Target, the PpiC domain of the chaperone SurA from Burkholderia thailandensis: IVQTHVRHILLRVGEGKSESQARQQLIDIRRQIEAGGDFEKFARTYSQDGSASQGGDLGWISPGETVPEFERAMNALQDGQVSNPVRTEYGYHLIQVLG

Starting binder, a nanobody (VHH): QVQLQESGGGLVQPGGSLRLSCAASGFTFSNYFMSWVRQAPGEGREWVSDINWNGAITFYADSVKGRFTIARDNVKNTLYLLMDSLKSDDTAVYYCAREESSSFVSRRPKYHWGQGTQVTVSS

Modelled complex:
Amino acid sequence: IVQTHVRHILLRVGEGKSESQARQQLIDIRRQIEAGGDFEKFARTYSQDGSASQGGDLGWISPGETVPEFERAMNALQDGQVSNPVRTEYGYHLIQVLG
Amino acid sequence: QVQLQESGGGLVQPGGSLRLSCAASGFTFSNYFMSWVRQAPGEGREWVSDINWNGAITFYADSVKGRFTIARDNVKNTLYLLMDSLKSDDTAVYYCAREESSSFVSRRPKYHWGQGTQVTVSS
Repeated sequence: IVQTHVRHILLRVGEGKSESQARQQLIDIRRQIEAGGDFEKFARTYSQDGSASQGGDLGWISPGETVPEFERAMNALQDGQVSNPVRTEYGYHLIQVLG
Repeated sequence: QVQLQESGGGLVQPGGSLRLSCAASGFTFSNYFMSWVRQAPGEGREWVSDINWNGAITFYADSVKGRFTIARDNVKNTLYLLMDSLKSDDTAVYYCAREESSSFVSRRPKYHWGQGTQVTVSS
């Protein structure tokens, strides 16, 4: 069993923000991160998960700890890679594997 | 150790107002999202409201939108719930809860709960 060090940015839907707004905002954030932007700063600014104050850092995640959609996307990423927006029951996530 | 102590509950008439407080200690309060959750007699816990670590973003259940306001004071390590236009359906024990940093990604979200404060709305 392998743990994954991961961070993410969550935008929740249905809280005054539509599905398309949340998804598009994460697409824009992803482009900026890929252009050299600071993932931790974007997480502190925009993320609506409790990890926001820690730059989105979730620590080391074991199999079965996260909802299936998140786990599947996380497991498909290589170290350093940032996902496309991933939909879960909580909203849309950008996910980055750190190791 | 994490401690959350709610206060400010009581008996109030329909249409009345109450302000709940939650004193936090044993952790760095300003690092955590905080929540109010309520439990009516014989029912499960119902999420009421969330506030992010610095207070800039708030969320409300549809049942309380426009009537309840969540706030925090990171200097005093205190979470608040201002409840206006109270209805009998708001009768419940109200719990202050600290969200784990992974709560909105987890299969089993985890919280640290306070002791609760009773709010009773009756004429």

The nanobody's CDR1 and CDR2 loops meet the target around Arg12 and the stretch from Arg44 to Ser53. CDR3 covers a largely hydrophobic patch that includes target Leu10, Leu58, Phe70 and Tyr90, and follows the segment from Gly64 to Glu71. Numbering is sequential along each chain, with no antibody scheme applied. Every structure here is modelled, and every binding outcome is a prediction drawn from those models rather than a measurement.

Round 1 makes Ser102Asn in CDR3, where the serine only grazes target Asp49 and Leu58. Basically, the substitution moves predicted binding neither up nor down, and the starting design stays. Asparagine brushes the same two residues, so its amide seems to find no useful partner.

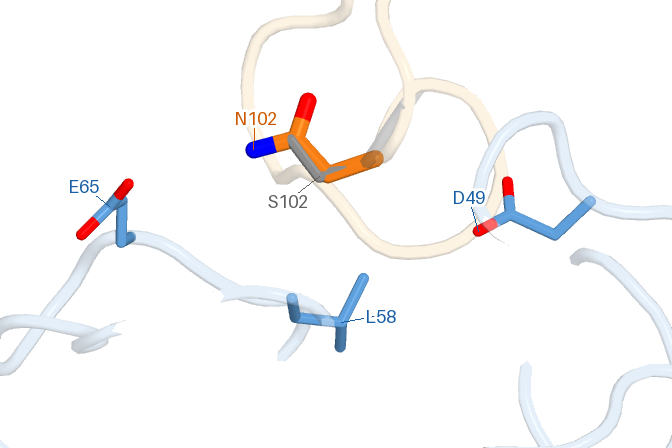
Ser102Asn near target Asp49, Leu58 and Glu65, with the old side chain gray, the new one orange and target residues blue. Each close-up shows one of several predicted models, with close polar atoms joined by dashes; the discussion ignores those that don't recur across predictions.

Round 2 makes Phe104Arg in CDR3. The phenylalanine lies against target Leu10, Arg12, Asp49 and Tyr90, and its backbone hydrogen-bonds to Asp49. Bottom line on Phe104Arg: greatly improved predicted binding, and it is carried forward. Arginine keeps all these contacts, though binder Ser101 stops resting on target Ser51. Its positive charge may complement Asp49 enough to outweigh repulsion from the nearby Arg12.

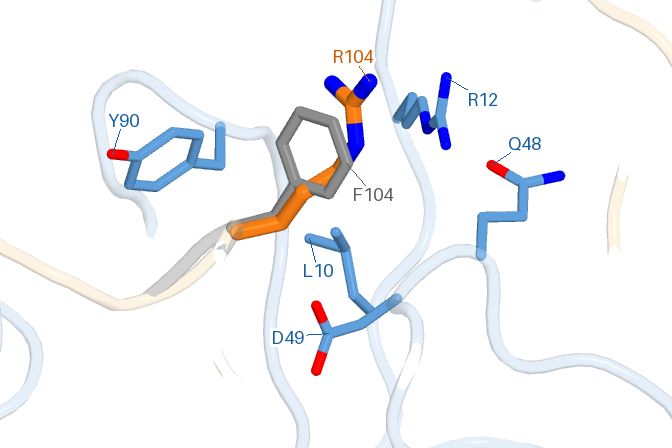
Phe104Arg among target Leu10, Arg12, Asp49 and Tyr90.

Round 3 makes Ser101Arg in CDR3, where the serine shares a backbone hydrogen bond with target Ser51. The variant is expected to roughly match the affinity of the best design so far, and is not kept. Arginine retains the bond and adds contact with target Gly50 and Gln54, perhaps too superficial to matter.

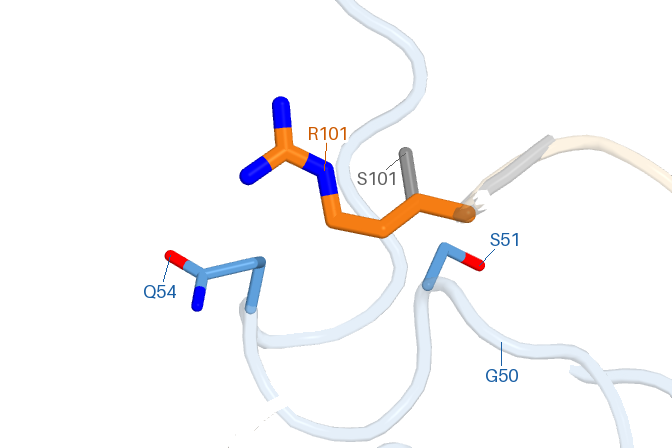
Ser101Arg beside target Gly50, Ser51 and Gln54.

Round 4 makes Pro109Tyr in CDR3, where proline just reaches target Tyr90. Basically, this pushes predicted binding sharply downward, so proline stays. Tyrosine leans on Tyr90, but binder Val105 loses target His93 and binder Arg107 loses target Gly64. The rigid proline may hold the loop in shape.

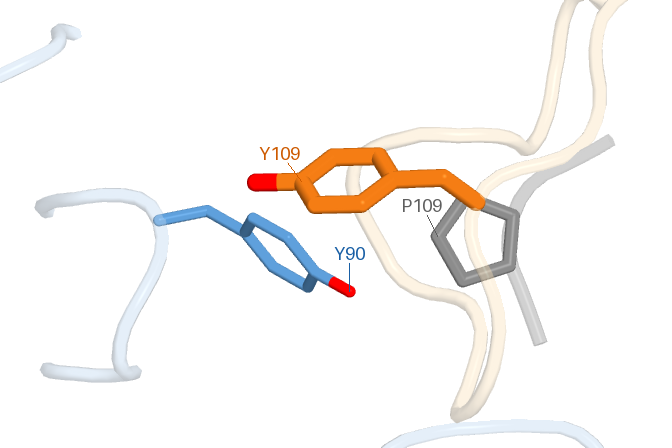
Pro109Tyr beside target Tyr90.

Round 5 makes Ile57Val + Ser103Glu. Ile57 in CDR2 grazes target Thr45, and Ser103 in CDR3 lightly touches target Asp49 and Tyr90. Bottom line on the pair: much poorer predicted binding, and neither is kept. The model cannot place the binder reliably. Glutamate might repel Asp49, but the two substitutions cannot be separated here.

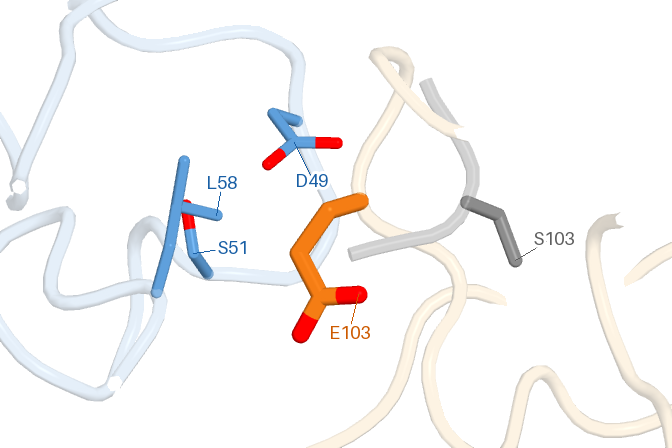
Ser103Glu with target Asp49, Ser51 and Leu58.

Round 6 makes Ser101His + Ser106Tyr in CDR3. The serines' backbones hydrogen-bond to target Ser51 and Tyr90, respectively. The variant is predicted to lose much of its affinity, and is dropped. No dependable binding geometry emerges. Added bulk could disturb the loop, though neither substitution can be singled out.

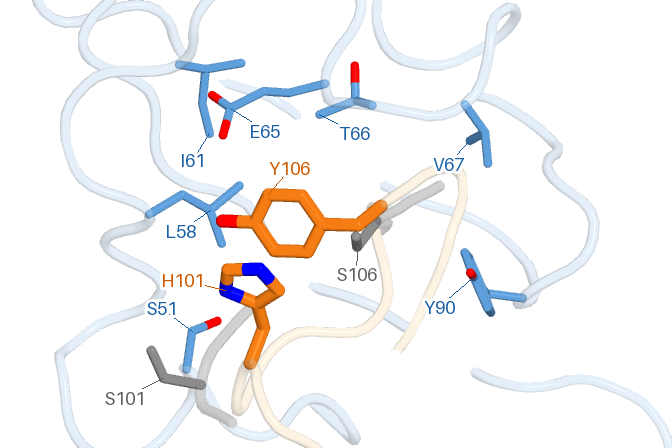
Ser101His + Ser106Tyr with target Ser51, Glu65, Thr66 and Tyr90.

Round 7 makes Trp53Ser in CDR2, where the indole rests on target Ala52 and Ser53. Basically, modelled binding goes down, and tryptophan stays. The binder's new serine hardly reaches target Ser53, and binder Val105 loses target His93. A small side chain probably leaves this helical surface uncovered.

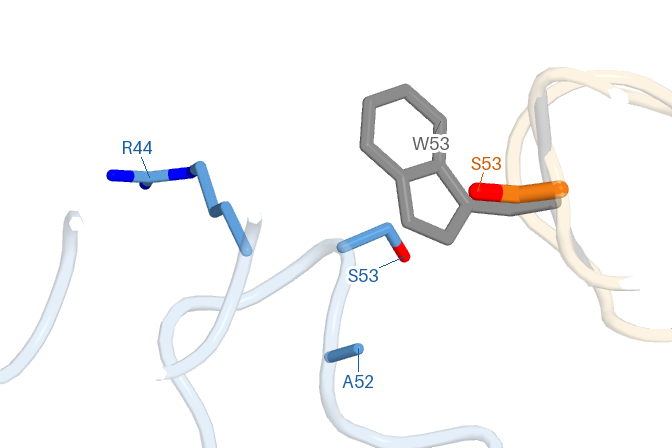
Binder Trp53Ser facing target Arg44, Ala52 and Ser53.

Round 8 makes Ser103Arg, replacing the CDR3 serine that skims target Asp49 and Tyr90. Bottom line on Ser103Arg: far weaker predicted binding, and it is discarded. The complex is too uncertain for contacts to be read. Since variants with either charge here fare badly, size may be the problem, although glutamate was only tried in a pair.

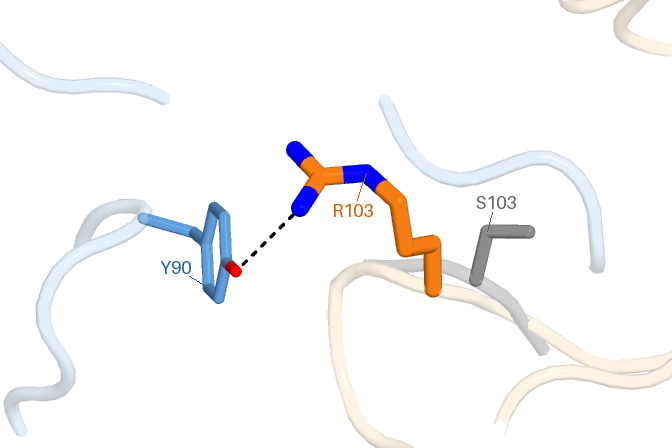
Ser103Arg with target Tyr90.

Round 9 makes Arg107Tyr in CDR3. The arginine hydrogen-bonds to the target backbone at Gly64, Glu65 and Thr66, lies along Val67 and Pro68, and forms a salt bridge with Glu71. The variant is expected to lose a great deal of affinity, so arginine stays. Tyrosine keeps only the backbone bond to Glu65 and contact with Pro68, while binder Val105 loses target His93. A neutral ring apparently cannot replace the guanidinium's charge and hydrogen-bond donors.

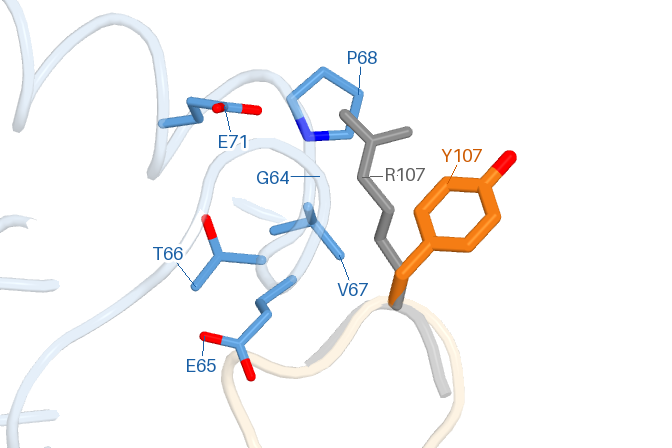
Arg107Tyr along target Gly64 to Pro68 and Glu71.

Round 10 makes Asn31Asp in CDR1, where the backbone hydrogen-bonds to target Ser53. Basically, predicted binding stays about where it is, and the substitution is not adopted. Aspartate makes the same bond, which presumably depends little on the side chain.

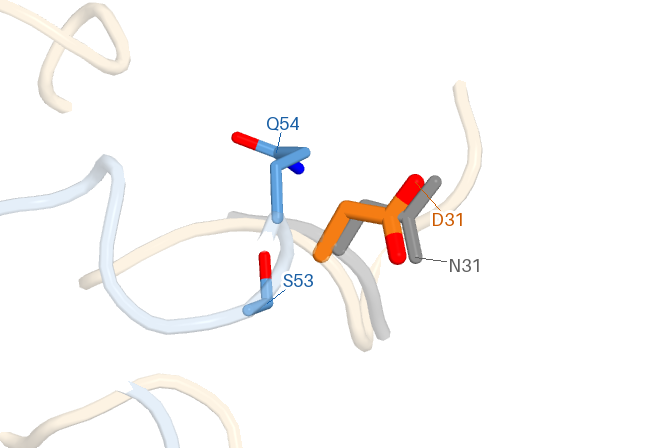
Asn31Asp near target Ser53 and Gln54.

Round 11 makes Ser106Thr, at the CDR3 serine whose backbone bonds to target Tyr90. Bottom line on Ser106Thr: much poorer modelled binding, so serine remains. The bond survives, but binder Val105 loses target His93 and binder Arg107 loses target Gly64. The branched side chain may nudge both neighbours out of place.

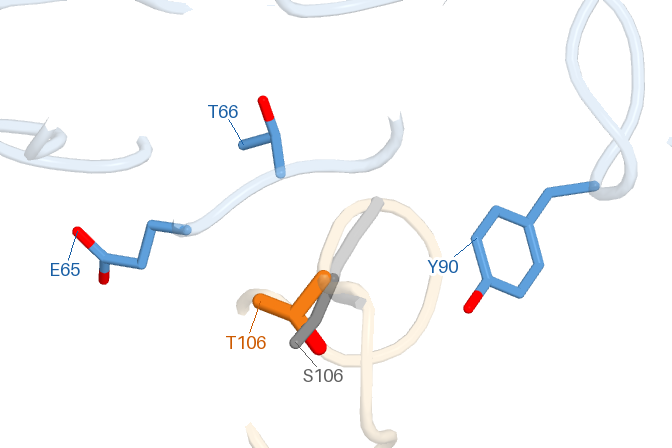
Ser106Thr near target Glu65, Thr66 and Tyr90.

Round 12 makes Trp53Gly, removing the CDR2 ring that covers target Ala52 and Ser53. The variant is predicted to suffer a large loss of affinity, and is set aside. It yields no trustworthy placement on the target. Glycine probably sacrifices packing, as serine does, and may also loosen the loop.

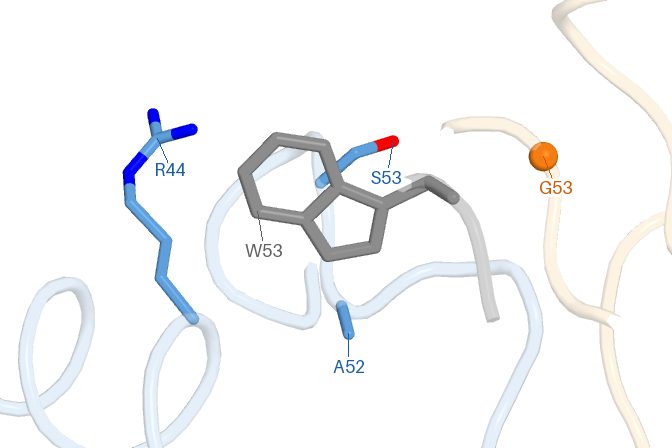
Binder Trp53Gly with target Arg44, Ala52 and Ser53.

Round 13 makes Trp53Tyr, again replacing the indole over target Ala52 and Ser53. Basically, this pushes predicted binding upward, and it joins Phe104Arg in the best design so far. Tyrosine keeps both contacts, rests against target Arg44 and hydrogen-bonds to its backbone. Binder Val105 also gains target His8. The phenol likely preserves aromatic coverage while adding a polar anchor.

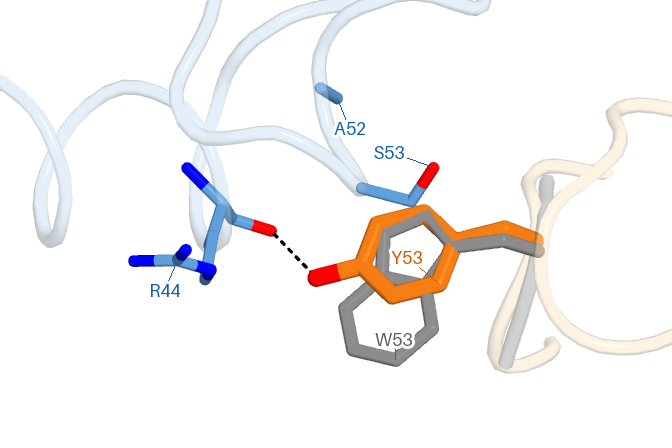
Binder Trp53Tyr with target Arg44, Ala52 and Ser53.

Round 14 makes Val105Ile in CDR3. The valine nestles among target His8, Leu58, Thr66, Phe70 and His93, and shares a backbone hydrogen bond with Val67. Bottom line on Val105Ile: poorer predicted binding, and valine stays. Isoleucine keeps the bond but loses both histidines. Binder Ser103 also loses a backbone bond to target Tyr90, and binder Arg107 no longer lies against target Gly64 and Val67. The pocket seems too tight for an extra carbon.

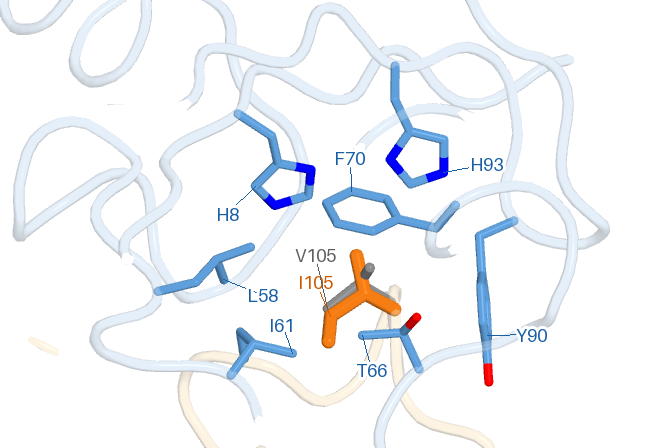
Val105Ile among target His8, Leu58, Thr66, Phe70 and His93.

Round 15 makes Asn31Asp + Ser102Gly. The backbone of Asn31 bonds to target Ser53, while Ser102 grazes target Asp49 and Leu58. The variant is expected to gain affinity, and both substitutions are carried forward. Asp31 keeps its bond, and the backbones of binder Gly102 and Ser103 now hydrogen-bond to target Asp49, while binder Ser101 loses its bond to target Ser51. Glycine may let the loop settle around Asp49. That fits the neutral result for Asn31Asp in round 10, but Ser102Gly is untested alone.

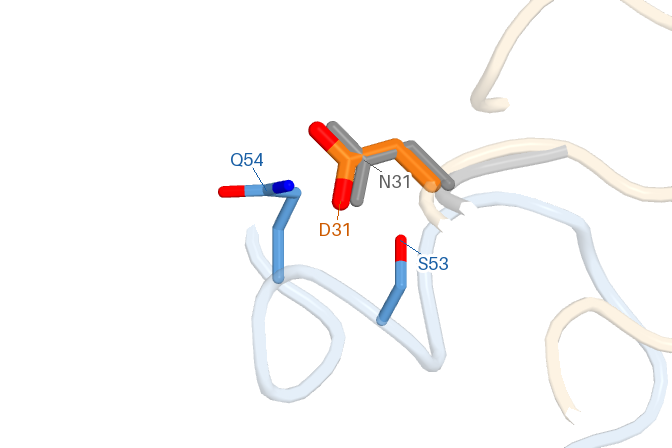
Asn31Asp beside target Ser53 and Gln54.

Round 16 makes Phe33Tyr + Arg107Met. Phe33 in CDR1 covers target Gln48, Asp49, Gly50 and Ala52, while Arg107 engages target Gly64 to Pro68 and Glu71. Basically, the pair drives predicted binding steeply downward, and neither is kept. Tyr33 gains a hydrogen bond to the backbone of target Ser47 but loses Ala52. Met107 still lies along target Glu65 to Val67, without the salt bridge or side-chain hydrogen bonds. Binder Ile57 loses target Gln48, and binder Ser103 its bond to target Tyr90. Round 9 makes the missing arginine a plausible cause, though Phe33Tyr may contribute.

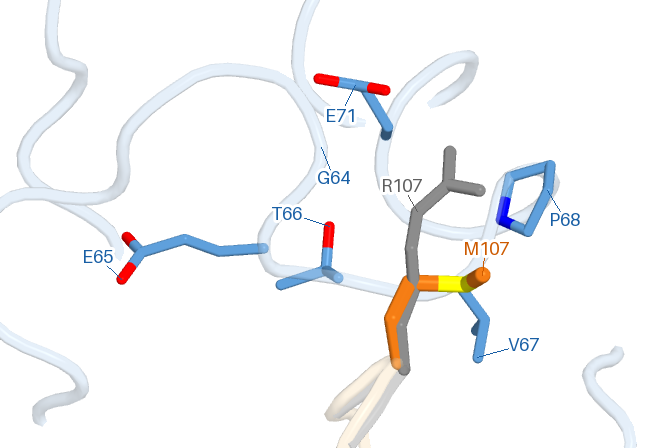
Arg107Met along target Gly64 to Pro68 and Glu71.

The best design overall carries Asn31Asp + Trp53Tyr + Ser102Gly + Phe104Arg and is predicted to bind far better than the start, with a confidently modelled interface: QVQLQESGGGLVQPGGSLRLSCAASGFTFSDYFMSWVRQAPGEGREWVSDINYNGAITFYADSVKGRFTIARDNVKNTLYLLMDSLKSDDTAVYYCAREESGSRVSRRPKYHWGQGTQVTVSS

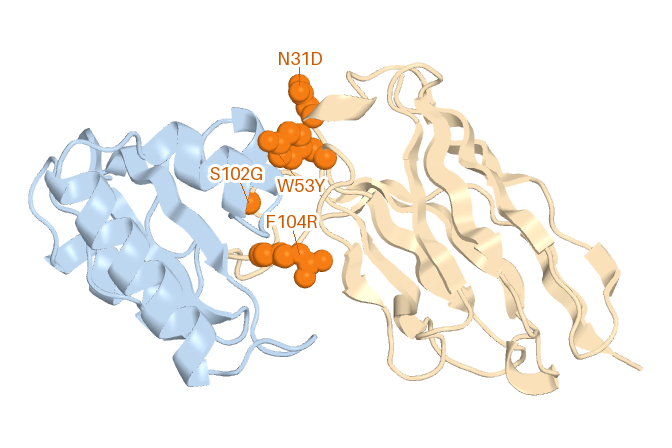
The final complex, with the target pale blue, the binder pale orange and side chains that differ from the start as orange spheres.

Against this target, the predictions favor an interface carried by CDR3: arginine at 104 beside target Asp49, a compact valine at 105 in the pocket around target Leu58 and Phe70, and arginine at 107 to engage the target backbone and Glu71. In CDR2 they favor an aromatic at 53, with tyrosine the best of those tried. Binder Phe33 and Phe59 add packing, and binder Asp50 and Lys65 form salt bridges with target Arg12 and Glu15, though none of these is varied alone.

Around the CDR3 anchors, the predictions favor serine at 103 and 106, proline at 109, and glycine at 102, at least alongside Asp31. They argue against adding bulk at 103, 105, 106 or 109, putting a tiny residue at 53, or giving up the arginine at 107.